The target is a thioredoxin family protein from Pseudomonas, or one domain of it: MGIASMTYSDLEDYEAQLKKYAAAIVLFTHPDCPGCVGLDERFETIAKQYAGPVTALIVNTDRNPRVPSVSGTPATLVYQFGKVQEQLVGRPLDADAFFSDLFEDYSSREITAPV

The starting design was a 68-residue minibinder: QAAARRRRLRRIFRRMLRRLRRNRNADNYVEVYSVFDDDGRDAGYFYVYGGRLYYRNADGDTRLLAAQ

This is the structural model for those sequences.
């Protein structure tokens, strides 16, 4: 299961697209962002190891409208059925370990709305 | 919804505690995790600073949760 670039026309479209995924991890990047250098490659590498219920997406903020809760790049957001769960702000110290921990947490769980 | 939020907070806390222990050699290690309620509104954030894990709620109150 590969990684997909995400494209959307506005915030409503962004939110609508995310509703169909039981779990989605979204990396926000920008080509002029120093903290983003190589991070997409690390994200893609780790995401490919977790084929299954977690959808991995990249948003290039140069090519998409602003998402209000994301004030800068890089940022990593997690959604379950379109509901935001968490956001890491900025570049993680150890990207491989961070992404592995994140994908593991959402790949091995029953993905249903919490009750 | 309180139970779902508690489970989410516990999950983030456990991950951050694990990362704090893994990165004990990094004196200036800083990470910030925003947390959201079930409506997507800001519910506070966890952060690591100075080898300590904190939680700041939506009202701005900060609590120390763990130290190395």
């Amino acid at each position: 299961m590969g990684i997909a670039s995400m494209t959307y026309s506005d915030l409503e479209d962004y939110e609508a697209q995310l509703k169909k995924y039981a779990a989605a991890i979204v990396l926000f990047t920008h080509p002029d962002c120093p903290g983003c250098v190589g991070l997409d490659e690390r994200f893609e590498t780790i995401a490919k190891q977790y084929a299954g219920p977690v959808t991995a997406l990249i948003v290039n903020t140069d090519r998409n409208p602003r998402v209000p809760s994301v004030s800068g790049t890089p940022a990593t957001l997690v959604y379950q059925f379109g509901k935001v769960q968490e956001q890491l702000v900025g570049r993680p110290l150890d990207a491989d370990a961070f992404f592995s921990d994140l994908f593991e947490d959402y790949s091995s769980r029953e993905i249903t709305a919490p009750v | 919804q309180a139970a779902a939020r508690r489970r989410r907070l516990r999950r983030i806390f456990r991950r951050m505690l694990r990362r704090l222990r893994r990165n004990r050699n990094a004196d200036n290690y800083v990470e910030v995790y925003s947390v959201f309620d079930d409506d997507g509104r800001d519910a506070g954030y966890f952060y690591v600073y100075g080898g300590r894990l904190y939680y700041r709620n939506a009202d701005g109150d900060t609590r120390l949760l763990a130290a190395q």

The site combined a target strand, around Val84 to Val89, with a loop carrying Leu93 and a helix presenting Phe98, Asp101 and Asp105. The binder's first strand paired with the target strand through backbone hydrogen bonds, while its arginine-rich first helix faced the acidic side chains. Every structure and binding outcome described here was computed, not measured.

Trial 1 combined the binder replacements R19H, F36A and D38N. Helix residue Arg19 had rested against target Phe98, strand residue Phe36 against Val84, Glu86 and Gln87, and loop residue Asp38 had grazed Lys83. The verdict on predicted binding: it worsened. No reliable bound arrangement emerged. Smaller side chains at 19 and 36 may have cost packing, but their effects could not be separated.

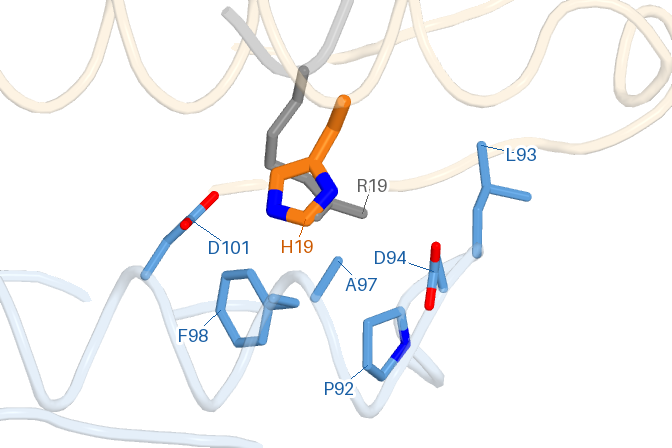
R19H near target Asp94 and Phe98, with the old side chain gray, the new one orange and target residues blue. Only one of the repeated predictions is pictured each time, with dashes for its possible hydrogen bonds; the discussion ignores those that don't recur across predictions.

Trial 2 made E31N in the binder's first strand, where Glu31 had touched target Leu88. I'd call E31N a heavy loser for predicted binding. The binder could not be placed with confidence. Glutamate's length or charge may have mattered, though the Leu88 contact hardly explains so large a loss.

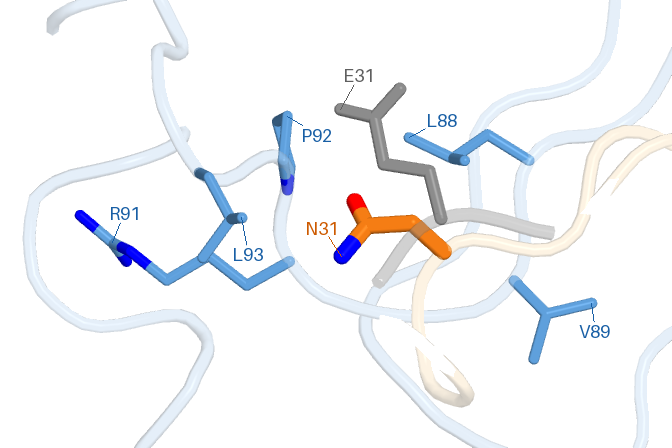
E31N near target Leu88 and Arg91.

Trial 3 joined E31N with V32R and S34T. Beside Glu31 and its Leu88 contact, binder Val32 and Ser34 had made backbone hydrogen bonds to target Val89 and Gln87. The expected effect on affinity was detrimental. The complex was uncertain, and E31N, already harmful alone, could have accounted for the decline.

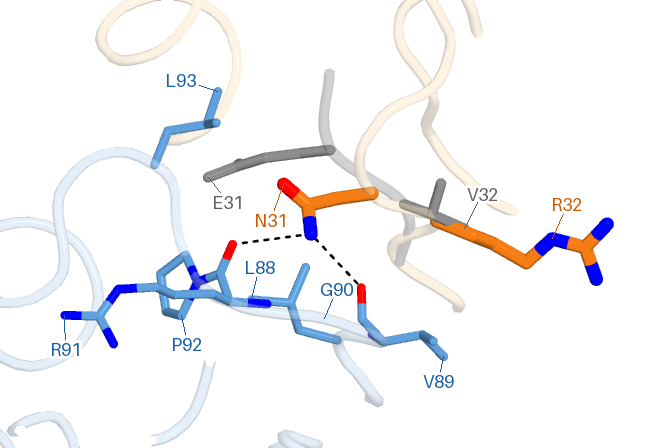
E31N and V32R near target Leu88, Val89 and Arg91.

Trial 4 tried N23M, Y29I and V32M. Binder loop residues Asn23 and Tyr29 had both touched target Leu93, and Val32 had paired with Val89. On this prediction, the trio would make binding weaker. Reshaping the loop may have spoiled its fit around Leu93, but there was no dependable structure to check.

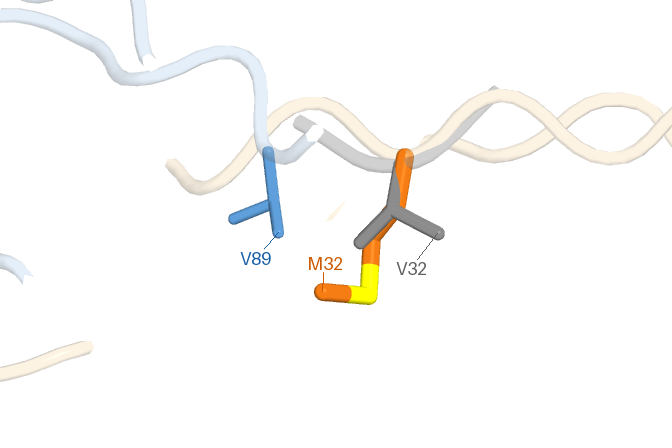
V32M beside target Val89.

Trial 5 made R22M in the binder helix, where Arg22 had lain against target Ala97 and formed a salt bridge with Asp101. The binder with R22M was predicted to underperform the best design so far. Its placement was unclear. Methionine keeps much of arginine's length without its charge, which suggests that the charge was useful.

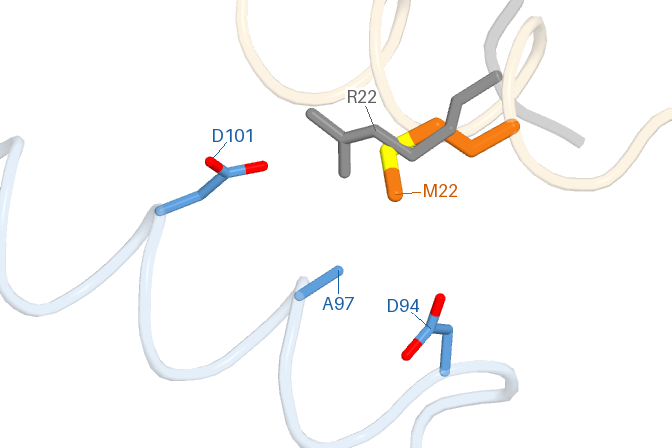
R22M near target Asp94, Ala97 and Asp101.

Trial 6 combined R15K, R18F and E31M. Binder Arg15 had formed salt bridges with target Glu86 and Asp105, Arg18 had bridged to Asp101, and Glu31 had touched Leu88. Here's what the set did in the model: it lowered affinity sharply. No trustworthy complex resulted. Phenylalanine cannot form a salt bridge, lysine offers fewer hydrogen bonds than arginine, and Glu31 had again been replaced, so any of them could have contributed.

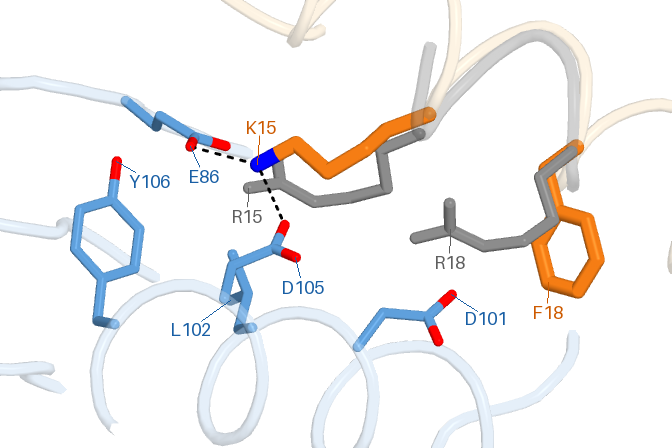
R15K and R18F near target Glu86, Asp101 and Asp105.

Trial 7 tried R11M, R15E and Y33Q. Binder Arg11 had contacted target Asp105 and Tyr106, Arg15 had bridged Glu86 and Asp105, and Tyr33 had leaned on Leu88 and Phe98. The computed verdict: binding worsened greatly. The new contacts could not be established. A glutamate facing acidic residues would probably be repelled, and losing the tyrosine ring may have added to the cost.

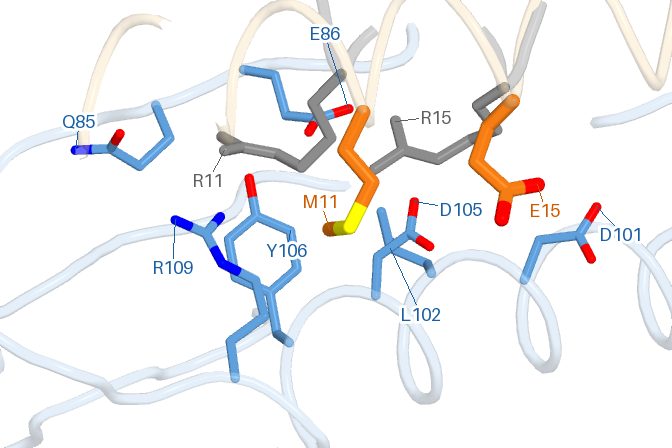
R15E and R11M, laid onto the earlier design's pose, near target Glu86, Asp105 and Tyr106.

Trial 8 made R8T, R22G and Y29K. Binder Arg8 had hydrogen-bonded to target Gln85, Arg22 had bridged to Asp101, and Tyr29 had touched Leu93. I'd call this set a loser for modelled binding. It gave no convincing placement. Lost contacts, or glycine's tendency to loosen a helix, might have been responsible.

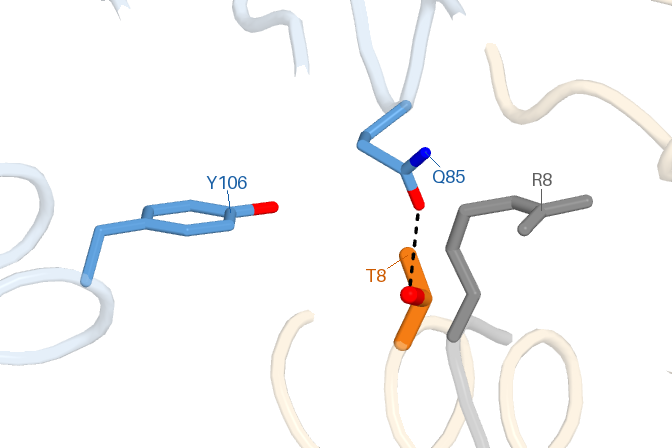
R8T near target Gln85 and Tyr106.

Trial 9 made I12V in the binder helix, where Ile12 had sat against target Glu86. Essentially no effect on affinity was expected. The shorter valine only brushed Glu86, while binder Phe36 gained a backbone hydrogen bond to target Gln85. The trim seemed tolerable, but the starting sequence remained the best design so far.

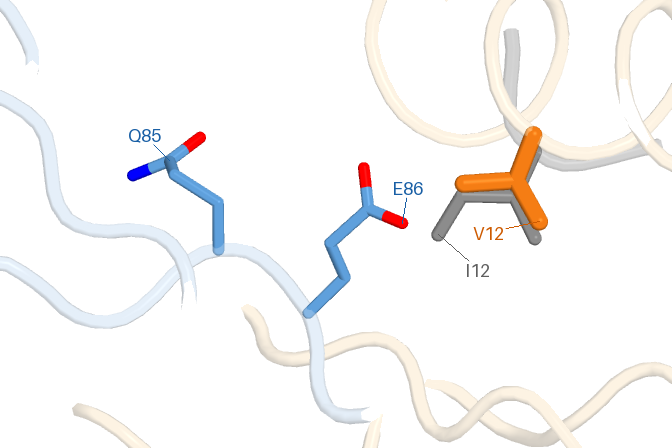
I12V near target Gln85 and Glu86.

Trial 10 made L20F at a binder helix position that had no lasting target contact. On this prediction, L20F would make binding stronger, and it was carried forward. Phe20 did not engage the target either, but binder Arg22 gained a salt bridge to target Asp94, and Tyr33 gained packing and a hydrogen bond with Glu86. The larger side chain may have adjusted how the binder's helix and strand sat together.

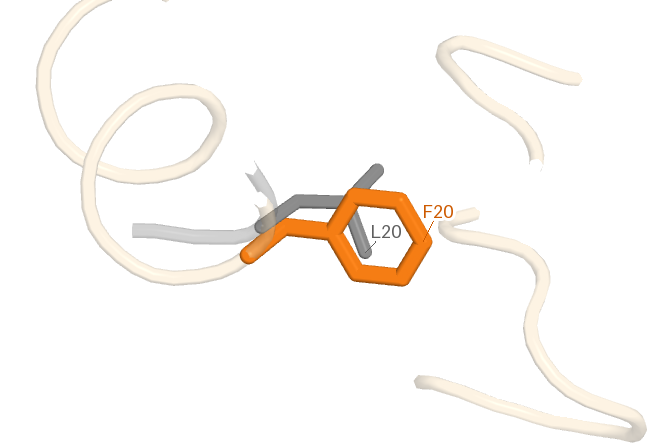
L20F, with no target residue close enough to be drawn.

Trial 11 made R19A in this new background, where binder Arg19 had touched target Phe98 and formed a salt bridge with Asp94. The binder with R19A was predicted to fall far below the best design so far. Ala19 kept no steady hold on the target. Arginine probably served twice here, packing with its long side chain and pairing with its charged tip.

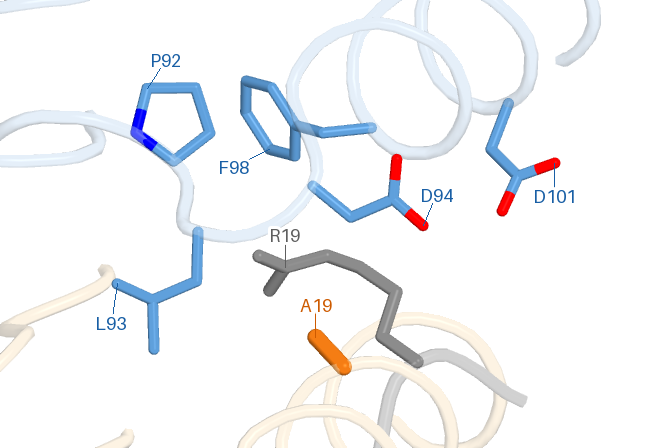
R19A near target Asp94 and Phe98.

Trial 12 made F36I. Binder Phe36 had covered target Val84, Gln85 and Glu86, with a backbone hydrogen bond to Gln85. Here's what F36I did to computed affinity: it lowered it greatly. Ile36 kept the backbone bond but packed only against Val84, and binder Arg22 lost its bridge to Asp94. Strand pairing apparently needed the support of a broad ring, which a smaller, branched side chain could not supply.

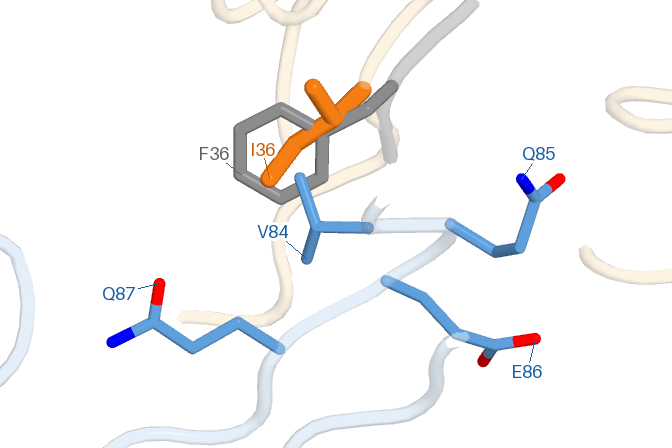
F36I near target Val84, Gln85 and Glu86.

Trial 13 made V32R in the binder strand, where Val32 by then only skimmed target Gln87, Leu88 and Val89. The verdict on predicted binding was steady, and the replacement was not kept. Arg32 made a backbone hydrogen bond with Val89. Such bonds need no particular side chain, which may explain the tolerance.

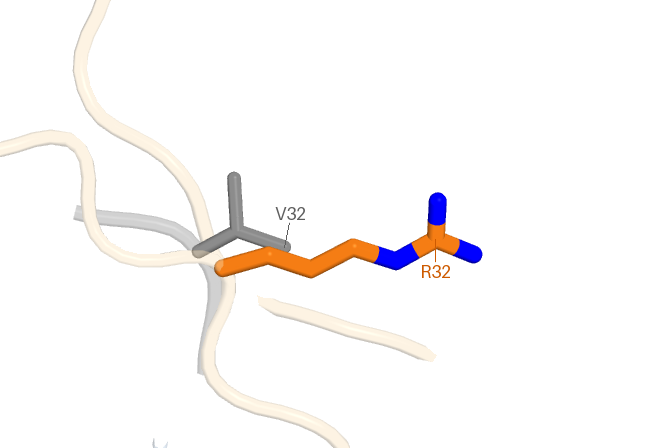
V32R, with no target residue near enough to show.

Trial 14 made N28R at a binder loop position without a persistent target contact. I'd call N28R neutral for predicted binding, and it was left behind. Arg28 found no steady partner either, suggesting that extra positive charge offered little by itself.

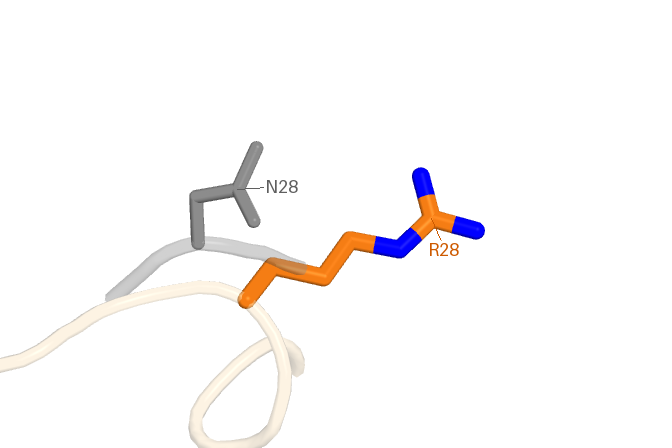
N28R, with no target residue within drawing range.

Trial 15 combined A4R, E31N and F36I. Binder helix residue Ala4 had no regular partner, Glu31 had touched target Leu88, and Phe36 had covered Val84 to Glu86. The modelled effect on affinity was severely detrimental. The bound arrangement was unresolved. E31N and F36I had each been very costly alone, making them the likely causes.

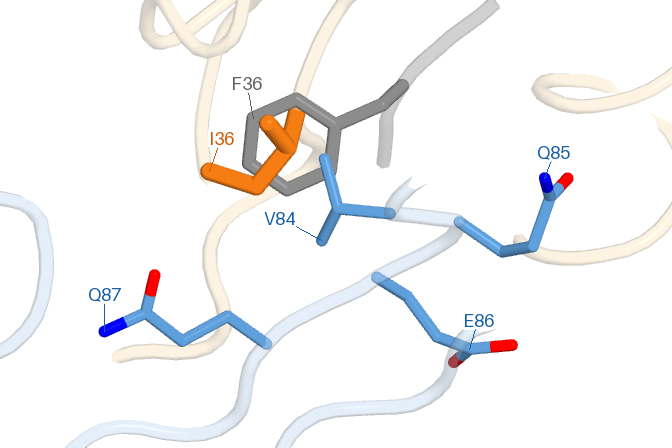
F36I alongside target Val84 to Gln87.

Trial 16 made N23L in the binder loop, where Asn23 had touched target Leu93 and Asp94 and hydrogen-bonded to the latter. On this prediction, N23L would strengthen binding, and it joined L20F. Leu23 settled against Leu93, and binder Tyr29 gained a hydrogen bond to that residue's backbone, although Arg22 lost its bridge to Asp94. A better hydrophobic match plausibly outweighed the polar contacts given up.

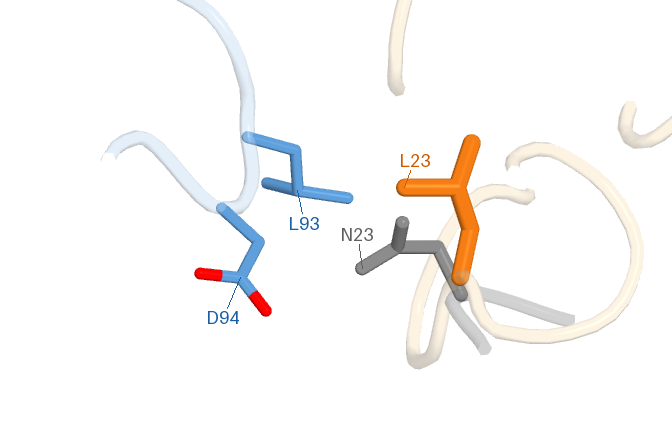
N23L near target Leu93 and Asp94.

Trial 17 tried R19A, Y33S and F36V. Binder Arg19 had touched target Phe98, Tyr33 had spanned Glu86 to Leu88 and Phe98, and Phe36 had covered Val84 to Glu86. This binder was predicted to trail the best design so far by a wide margin. No credible complex emerged. Shrinking all these side chains probably removed much of the packing, and R19A had already been damaging alone.

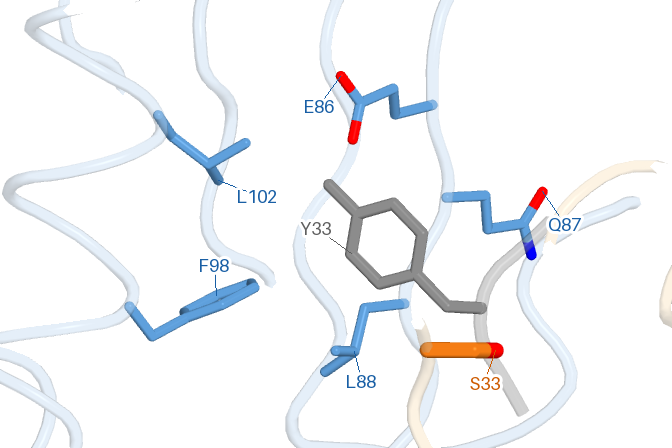
Y33S near target Glu86, Leu88 and Phe98.

Trial 18 combined A4R in the binder helix with A43S and V48I in its second strand. None of the old residues had consistently touched the target. Here's what the set did: it raised predicted affinity, and all three replacements were kept. The new residues made no steady target contacts either, so the contacts did not explain the gain, and no single replacement could be credited.

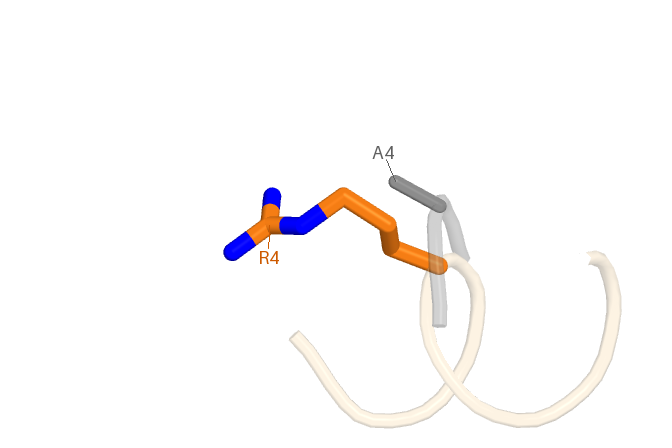
A4R, with no target residue close enough to appear.

The best design overall carried A4R, L20F, N23L, A43S and V48I, had a confidently modelled interface, and was predicted to bind far better than the start: QAARRRRRLRRIFRRMLRRFRRLRNADNYVEVYSVFDDDGRDSGYFYIYGGRLYYRNADGDTRLLAAQ

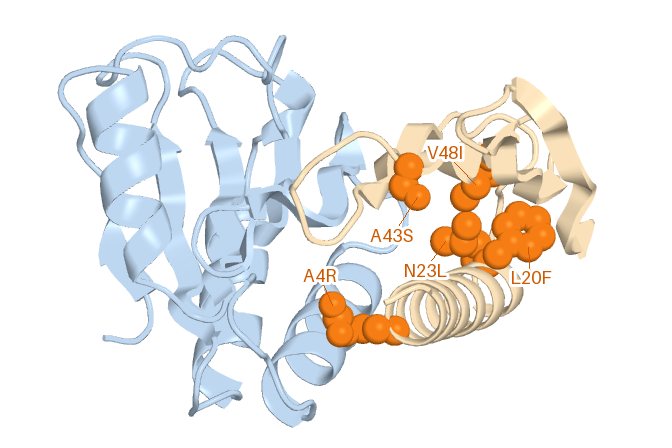
The whole final complex, with the target pale blue, the binder pale orange and side chains that differ from the start as orange spheres.

The predictions favored a binder whose backbone at 32, 34 and 36 paired with target Val89, Gln87 and Gln85. Along that binder strand they preferred a broad aromatic ring at 36 and glutamate at 31. Tyrosine at 33 reached both target Glu86 and Phe98, though it was only ever replaced alongside other residues. On the binder helix they favored long, positive side chains facing the target's acidic patch, most clearly arginine at 19 and 22 and probably at 15, although Arg22 held no steady contact in the final model. They also favored leucine at 23 against target Leu93, and phenylalanine at 20, away from direct contact.

The changes to avoid, on these predictions, were shrinking binder residues 19 or 36, putting asparagine at 31, and removing or reversing positive charges opposite the target's acids. Valine at 12 and arginine at 28 or 32 were tolerated but brought no expected gain.